Designing a nanobody against a bacterial nuclear transport factor 2 family protein

The surface we are looking at is a largely nonpolar patch on a bacterial protein of the nuclear transport factor 2 family, where a helix near the end of the chain lies beside a short loop. Our binder was a nanobody, numbered sequentially along its chain. Every structure and outcome here came from computation, and nothing was measured.

The target sequence: MKRKQDQTHTKKKMKVIENYKMAIENSDENLLKEVFASQVRVEVPAGPSVDHPASTASYILSQVAKTAPGIRCDLTADAGNNWFFLCFEGELESQKLQAIDQVHLNNDGKIDHIIIYMRPIPVAQKFAEVIMQRLQPAR

The starting nanobody: QVQLVESGGALVQPGGSLRLSCAASGFSISFFEMRWYRQAPGKEREWVAGMEPDTGKTSYEDSVKGRFTISRDDARNTVYLQMNSLKPEDTAVYYCNVSFFADYWGQGTQVTVSS

Folding the sequences together gives this model.
């Protein structure tokens, strides 16, 4: 670490990443809204990159642990340039699944880009069907 | 179950018009980018048009721009492709597509443009 100010910025970034982790694990939509930028680019395993408002992105991501209950992140890595990797493990219908969320923080310390990787392919496909069925428009 | 069912394909003369429909079930189309692709005999499947979620912003492959219009009806959970000024090179099987954590395709509907 170069300076006290650099350590303070690193600590604040790690707090945002920890909040993201806890929000995913606990289906906490409001905490996701707090850590998201006003627009979040989301890349998913088979779909195109989509720019979502924070409200939509937080709703979608809050459904992850409802789809794979007990999903947990036990490994986080700082990749530099405000990129972080969070490695999640969980189950769907008694089948193991693994995911990586590649997450970027903008200059305001908000999440503005998320790239999701998931394996193995058959479980990821089942995950996709369940989470797509869960997503409902607001009335 | 996620399903896409295309309809509206027909034989039409050059210069004619067709409207294709894609009825979706098992998910709400408003959350996802909905896309049309086509595949001519002996060729690879190619992207034709797309509609973003949220904004409804549309995009088109250059050869169909100005002639084709993608639209949607959220209440009927249906996506449309209005095809005008049809040309023989538009002859193909047309597919509706949604992709997210997985990739989903309909069975396709045949459009034939022949004089």
């Amino acid at each position: 670490m170069k300076r006290k100010q650099d350590q303070t910025h690193t600590k604040k970034k790690m707090k945002v990443i920890e909040n993201y982790k806890m929000a995913i694990e606990n289906s906490d939509e409001n905490l996701l809204k707090e850590v998201f930028a006003s627009q979040v680019r989301v890349e998913v395993p088979a779909g195109p990159s989509v720019d979502h408002p924070a409200s939509t992105a937080s709703y979608i991501l809050s459904q992850v642990a409802k789809t794979a209950p007990g999903i947990r992140c036990d490994l986080t890595a700082d990749a530099g340039n405000n990129w972080f990797f969070l490695c999640f493990e969980g189950e769907l219908e008694s089948q193991k699944l693994q995911a990586i969320d590649q997450v970027h923080l903008n200059n305001d310390g908000k999440i503005d880009h998320i790239i999701i990787y998931m394996r193995p392919i058959p479980v990821a496909q089942k995950f996709a069907e369940v989470i797509m069925q869960r997503l409902q428009p607001a009335r | 179950q996620v399903q896409l069912v295309e309809s509206g394909g027909a034989l039409v003369q050059p210069g004619g018009s067709l409207r294709l429909s894609c009825a979706a079930s098992g998910f709400s189309i408003s959350f996802f980018e909905m896309r049309w692709y086509r595949q001519a005999p002996g060729k690879e499947r190619e992207w034709v048009a797309g509609m973003e979620p949220d904004t409804g912003k549309t995009s088109y492959e250059d050869s169909v721009k100005g002639r084709f219009t993608i639209s949607r009806d959220d209440a009927r959970n249906t996506v449309y492709l209005q095809m005008n000024s049809l040309k023989p090179e538009d002859t193909a099987v047309y597919y509706c597509n949604v992709s997210f954590f997985a990739d989903y395709w309909g069975q396709g509907t045949q459009v034939t443009v022949s004089s």

At the start, the binder's CDR3 loop placed Phe100 and Phe101 between the target's loop at Val44 to Gly47 and its helix around Ile131 and Met132. CDR1 covered the end of that helix. Each variant was built on the best design so far, the reference, and compared with it.

We begin with arginine 35 to lysine in CDR1 and phenylalanine 100 to methionine, upon which the complex was predicted to form far less readily. Arg35 had only grazed the target's Pro48, whereas Phe100 had rested on the target's Val44, Ile131, Met132 and Leu135. A flexible chain may replace that flat ring poorly, but the variant could not be placed reliably, and either mutation could be responsible.

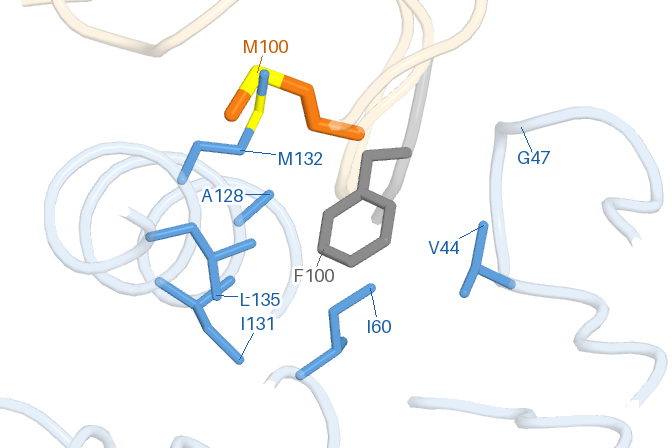
Phenylalanine 100 to methionine, laid onto the earlier pose, with the old side chain gray, the new one orange, and target residues including Val44, Ile131 and Met132 blue. Here and below, any dashes link polar atoms that lie close in one sampled model; the description keeps to bonds found in a majority of the models.

Applied to the reference, aspartate 54 to glycine in CDR2 with phenylalanine 100 to tryptophan disfavored predicted binding. Glycine gave up a hydrogen bond to the target's His52. The larger ring kept the backbone hydrogen bonds to the target's Ala46 and Gly47 but traded Leu135 for Ile60. Either change might have been costly.

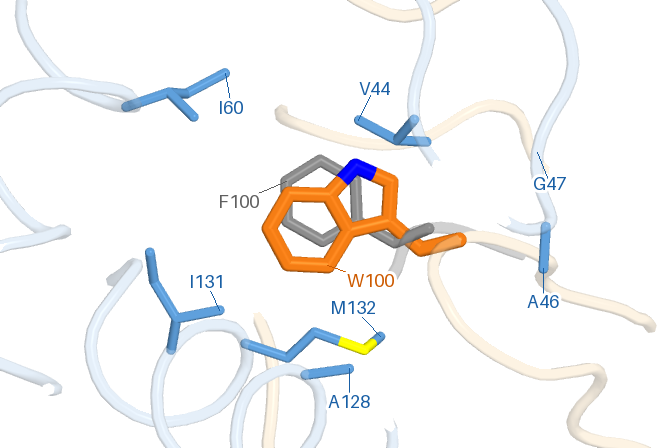
Phenylalanine 100 to tryptophan, with the target's Val44, Ile60, Ile131 and Met132.

After glycine 26 to glutamate in CDR1 and serine 99 to phenylalanine in CDR3, the modelled interface was plausibly less stable. Position 26 stayed at the fringe. The new ring lay against the target's Gly47 and Pro48, while the binder's Phe100 lost its backbone bonds to that loop, suggesting that the added bulk disturbed the fit.

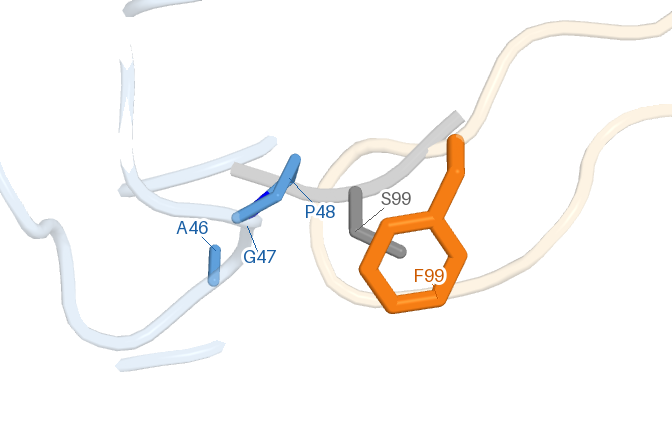
Serine 99 to phenylalanine, with the target's Ala46, Gly47 and Pro48.

Upon aspartate 54 to valine and phenylalanine 100 to leucine, the complex was expected to form much less readily. Valine cannot make aspartate's side-chain hydrogen bond, and leucine offers less surface than the ring did. No dependable pose emerged to show which mattered.

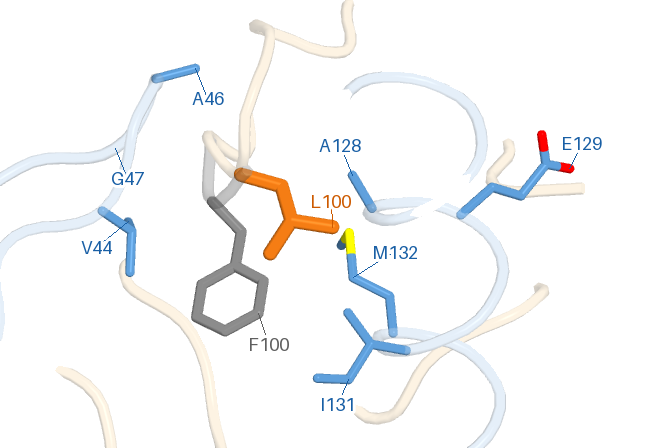
Phenylalanine 100 to leucine, laid onto the earlier pose, with the target's Val44, Ile131 and Met132.

Phenylalanine 101 to tyrosine favored predicted binding, and this variant became the reference. The ring stayed against the target's Pro45, Ile116, Met118, Phe127 and Ala128, though it left Val44 and Ile131. The binder's Gln1 gained a backbone hydrogen bond to the target's Glu129. The added hydroxyl had no evident partner, so the contacts do not readily explain the gain.

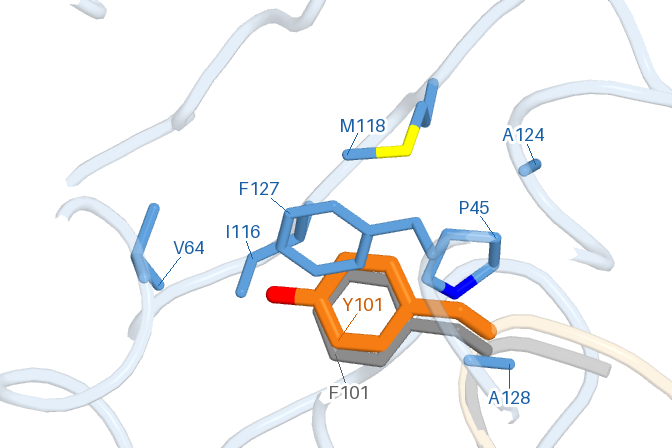
Phenylalanine 101 to tyrosine, with the target's Pro45, Ile116, Met118 and Phe127.

With aspartate 54 to glutamate, the modelled interface was plausibly as stable as before, and the reference stayed. The longer acid hydrogen-bonded to the target's Thr56 in place of His52, apparently an even exchange.

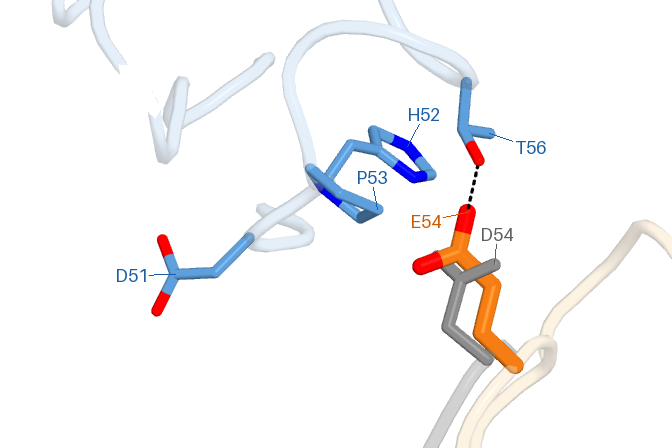
Aspartate 54 to glutamate, with the target's His52, Pro53 and Thr56.

Upon aspartate 54 to glutamate together with tyrosine 101 to phenylalanine, the complex was predicted to form less readily. Phe101 regained the target's Val44, but the binder's Gln1 lost its bond to Glu129. Since the glutamate alone had been neutral, removing the hydroxyl was the likely cause.

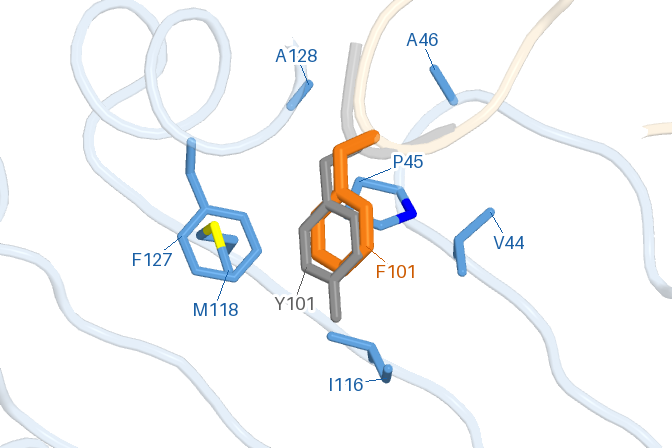
Tyrosine 101 to phenylalanine, with the target's Val44, Pro45, Met118 and Phe127.

Applied to the reference, alanine 102 to phenylalanine in CDR3 favored predicted binding and was carried forward with Tyr101. Alanine had reached only the target's Gln125, while the ring also covered Ile121 and Ala124. Burying more of this helix probably outweighed the contacts lost between the binder's first two residues and the target's Glu129.

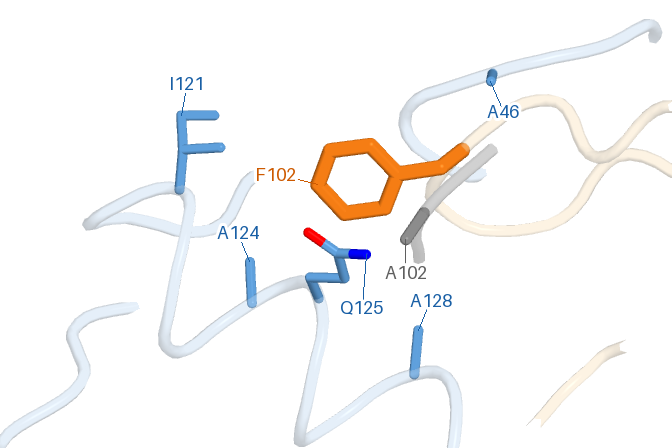
Alanine 102 to phenylalanine, with the target's Ile121, Ala124 and Gln125.

After phenylalanine 100 to isoleucine and tyrosine 101 to methionine, the modelled interface was plausibly far less stable. Both rings had been lodged between the target's loop and helix. Their replacements were still hydrophobic, yet no convincing pose was found, hinting that shape mattered too.

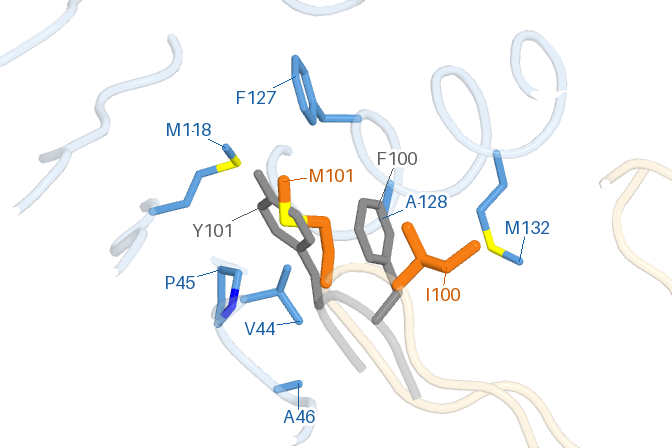
Tyrosine 101 to methionine and phenylalanine 100 to isoleucine, with the target's Val44, Pro45, Phe127 and Met132.

Upon phenylalanine 100 to tryptophan and tyrosine 101 to glutamate, the complex was expected to form far less readily. Trp100 lacked the backbone bond to the target's Ala46. Glu101 bonded to that backbone but abandoned Ile116, Met118 and Phe127. A charge probably suits this greasy pocket badly, though the tryptophan may share the blame.

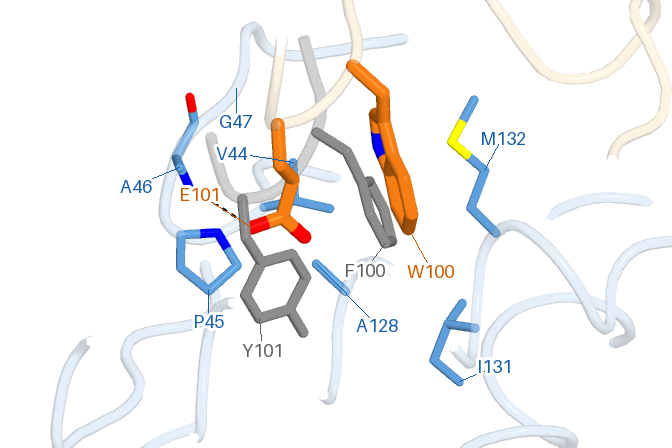
Tyrosine 101 to glutamate and phenylalanine 100 to tryptophan, with the target's Val44, Ala46, Ile131 and Met132.

Phenylalanine 31 to tyrosine with arginine 35 to leucine, both in CDR1, strongly disfavored predicted binding. Tyr31 gained a hydrogen bond to the backbone of the target's Gln136 but lost Ile60 and Pro137, and Leu35 no longer reached the target's Pro48. The new bond apparently did not repay the lost packing.

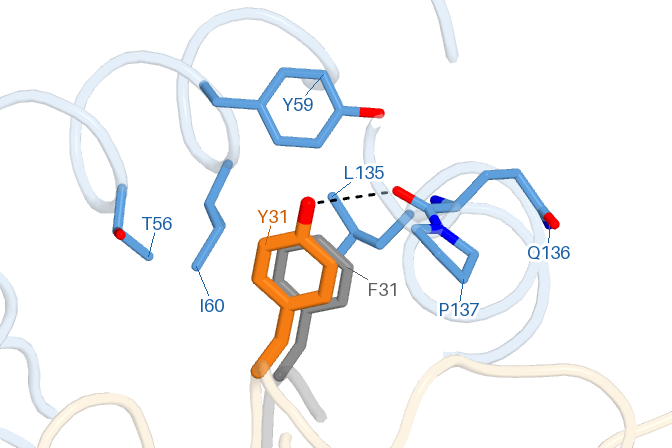
Phenylalanine 31 to tyrosine, with the target's Thr56, Tyr59, Leu135 and Gln136.

After phenylalanine 27 to asparagine in CDR1 and phenylalanine 102 to tyrosine, the modelled interface was plausibly much less stable. The original rings had covered the target's Met132 and the patch around Ile121, respectively. Both mutations brought polar groups to nonpolar contacts, but without a trustworthy pose that explanation remains a guess.

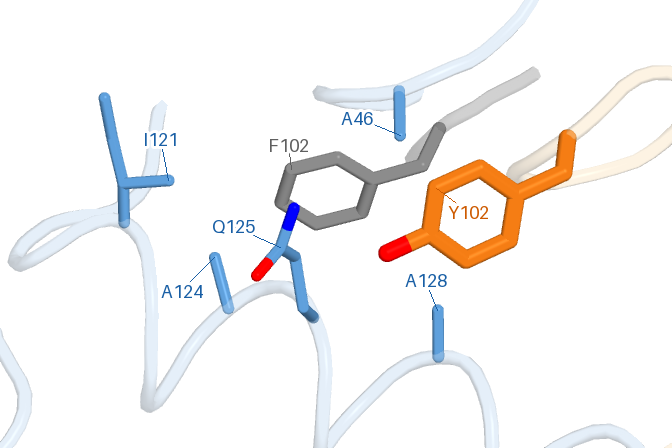
Phenylalanine 102 to tyrosine, with the target's Ile121, Ala124 and Gln125.

Upon phenylalanine 27 to tyrosine and tyrosine 101 to arginine, the complex was predicted to form far less readily. Again the binder found no reliable placement. Arginine would be costly to bury against the target's Met118 and Phe127, although the hydroxyl at binder position 27 was not tested separately.

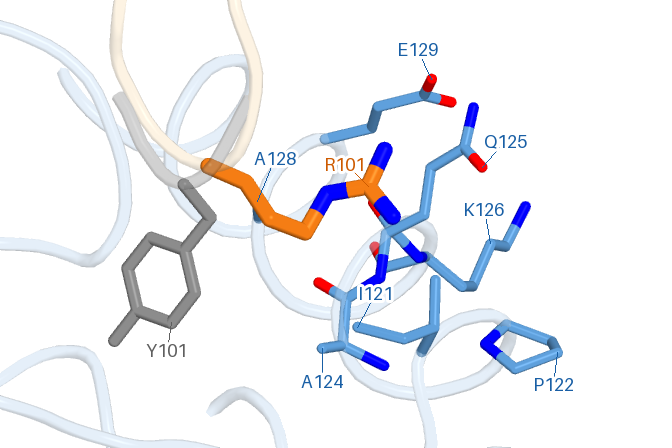
Tyrosine 101 to arginine, laid onto the earlier pose, with the target's Ile121, Ala124, Gln125 and Ala128.

Applied to the reference, serine 28 to arginine in CDR1 strongly disfavored predicted binding. Both side chains touched the target's Pro137, but the binder's Phe100 lost the target's Val44 and its backbone bond to Ala46. A bulky residue at the rim may have shifted the center of the interface.

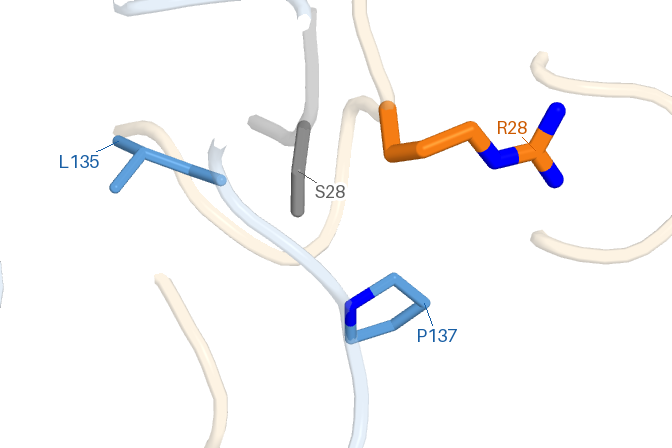
Serine 28 to arginine, with the target's Leu135 and Pro137.

After phenylalanine 27 to valine and phenylalanine 102 to methionine, the modelled interface was plausibly far less stable. Val27 still touched the target's Met132, while Met102 kept Gln125 but lost Ile121 and Ala124. That fits a benefit from the ring at 102, though the smaller valine may also have contributed.

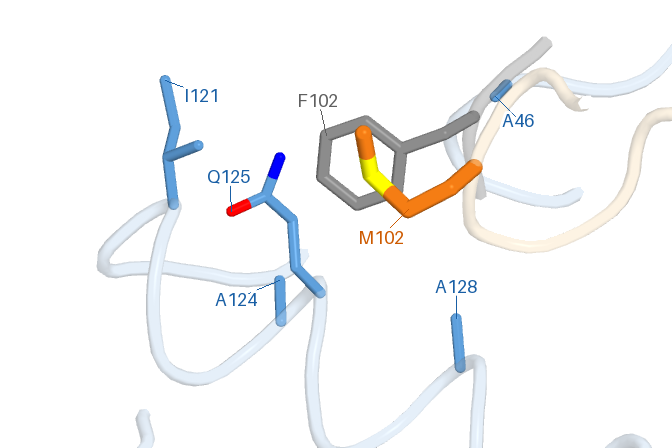
Phenylalanine 102 to methionine, with the target's Ile121, Ala124 and Gln125.

Upon tyrosine 101 to leucine and aspartate 103 to glutamate in CDR3, the complex was predicted to form more readily, giving a new reference. Leucine let go of the target's Ile116 and Met118, kept Val44, Pro45, Phe127 and Ala128, and made a backbone hydrogen bond with Ala46. Glu103 reached the target's Gly47, where aspartate had barely brushed the loop, and the binder's Val2 regained Glu129. CDR3 may have settled closer to the target's loop, but neither mutation can take the credit alone.

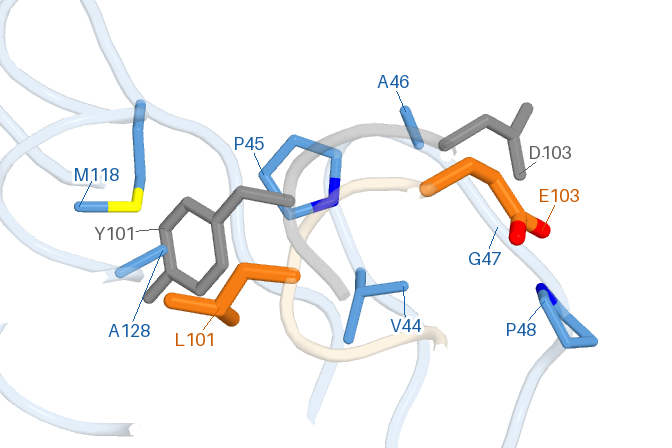
Tyrosine 101 to leucine and aspartate 103 to glutamate, with the target's Val44, Pro45, Ala46 and Gly47.

Serine 30 to tyrosine in CDR1 strongly disfavored predicted binding. The ring settled on the target's Pro137, which serine had only skimmed, but the binder's Phe31 lost the target's Ile60, Val98 lost Met132, and Val2 lost its bond to Glu129. Extra contact at the edge seemingly came at the expense of the overall fit.

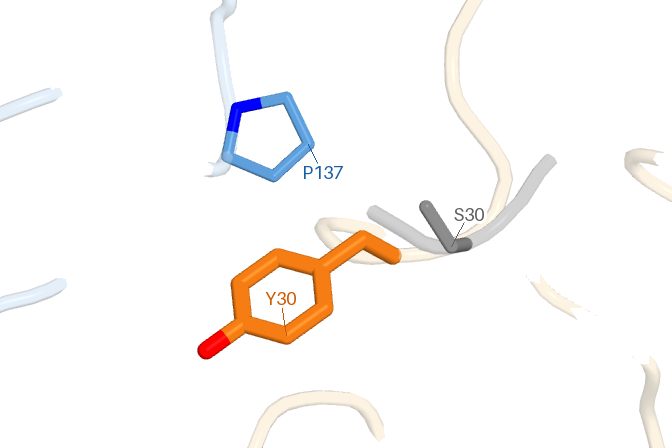
Serine 30 to tyrosine, with the target's Pro137.

After phenylalanine 100 to leucine, the modelled interface was plausibly far less stable. The ring had spanned the target's Ile60, Ala128, Ile131, Met132 and Leu135, and with leucine no credible pose remained. This mutation stood alone, which suggests that the ring was an anchor.

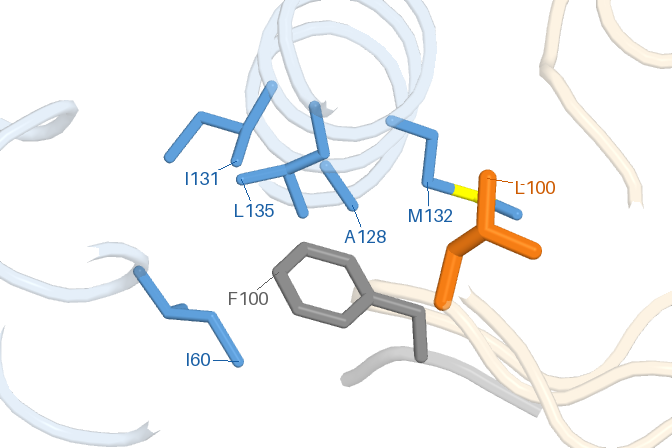
Phenylalanine 100 to leucine, laid onto the earlier pose, with the target's Ile60, Ile131, Met132 and Leu135.

The best design overall therefore differed from the start by Leu101, Phe102 and Glu103. It was predicted to bind far better, with a confidently modelled interface.

The final nanobody: QVQLVESGGALVQPGGSLRLSCAASGFSISFFEMRWYRQAPGKEREWVAGMEPDTGKTSYEDSVKGRFTISRDDARNTVYLQMNSLKPEDTAVYYCNVSFLFEYWGQGTQVTVSS

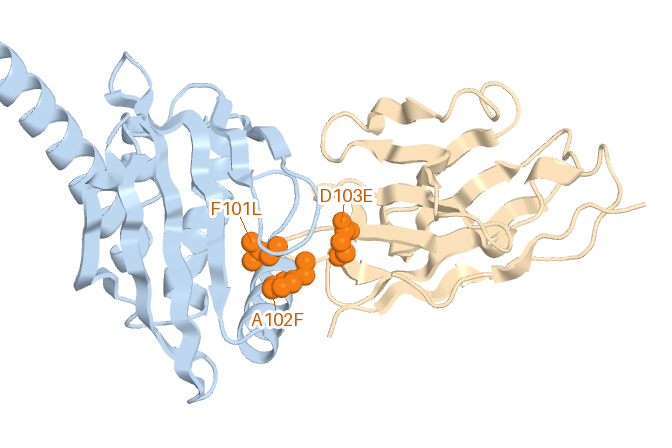
The whole final complex, with the target pale blue, the binder pale orange, and the side chains that differ from the start as orange spheres.

So what did this target want? The predictions favored a hydrophobic CDR3 fitted between its loop and helix. Binder position 100 called for phenylalanine against the target's Ile131, Met132 and Leu135, since every variant replacing it fared worse. Position 101 favored tyrosine over phenylalanine, and did better still as leucine paired with Glu103. Position 102 favored phenylalanine over the target's Ile121 and Ala124. In the best model, the backbones of both 101 and 102 hydrogen-bonded to the target's Ala46.

Around that core, the binder's Phe27, Phe32, Val98 and Tyr104 surrounded the target's Met132, and Phe31 covered Tyr59, Ile60 and Leu135. Binder position 54 accepted either acid. The predictions argued against large side chains at binder positions 28 and 30 and, on the weaker evidence of paired mutations, against bulk at 99, charge at 101, and replacing the phenylalanines at 27 and 31.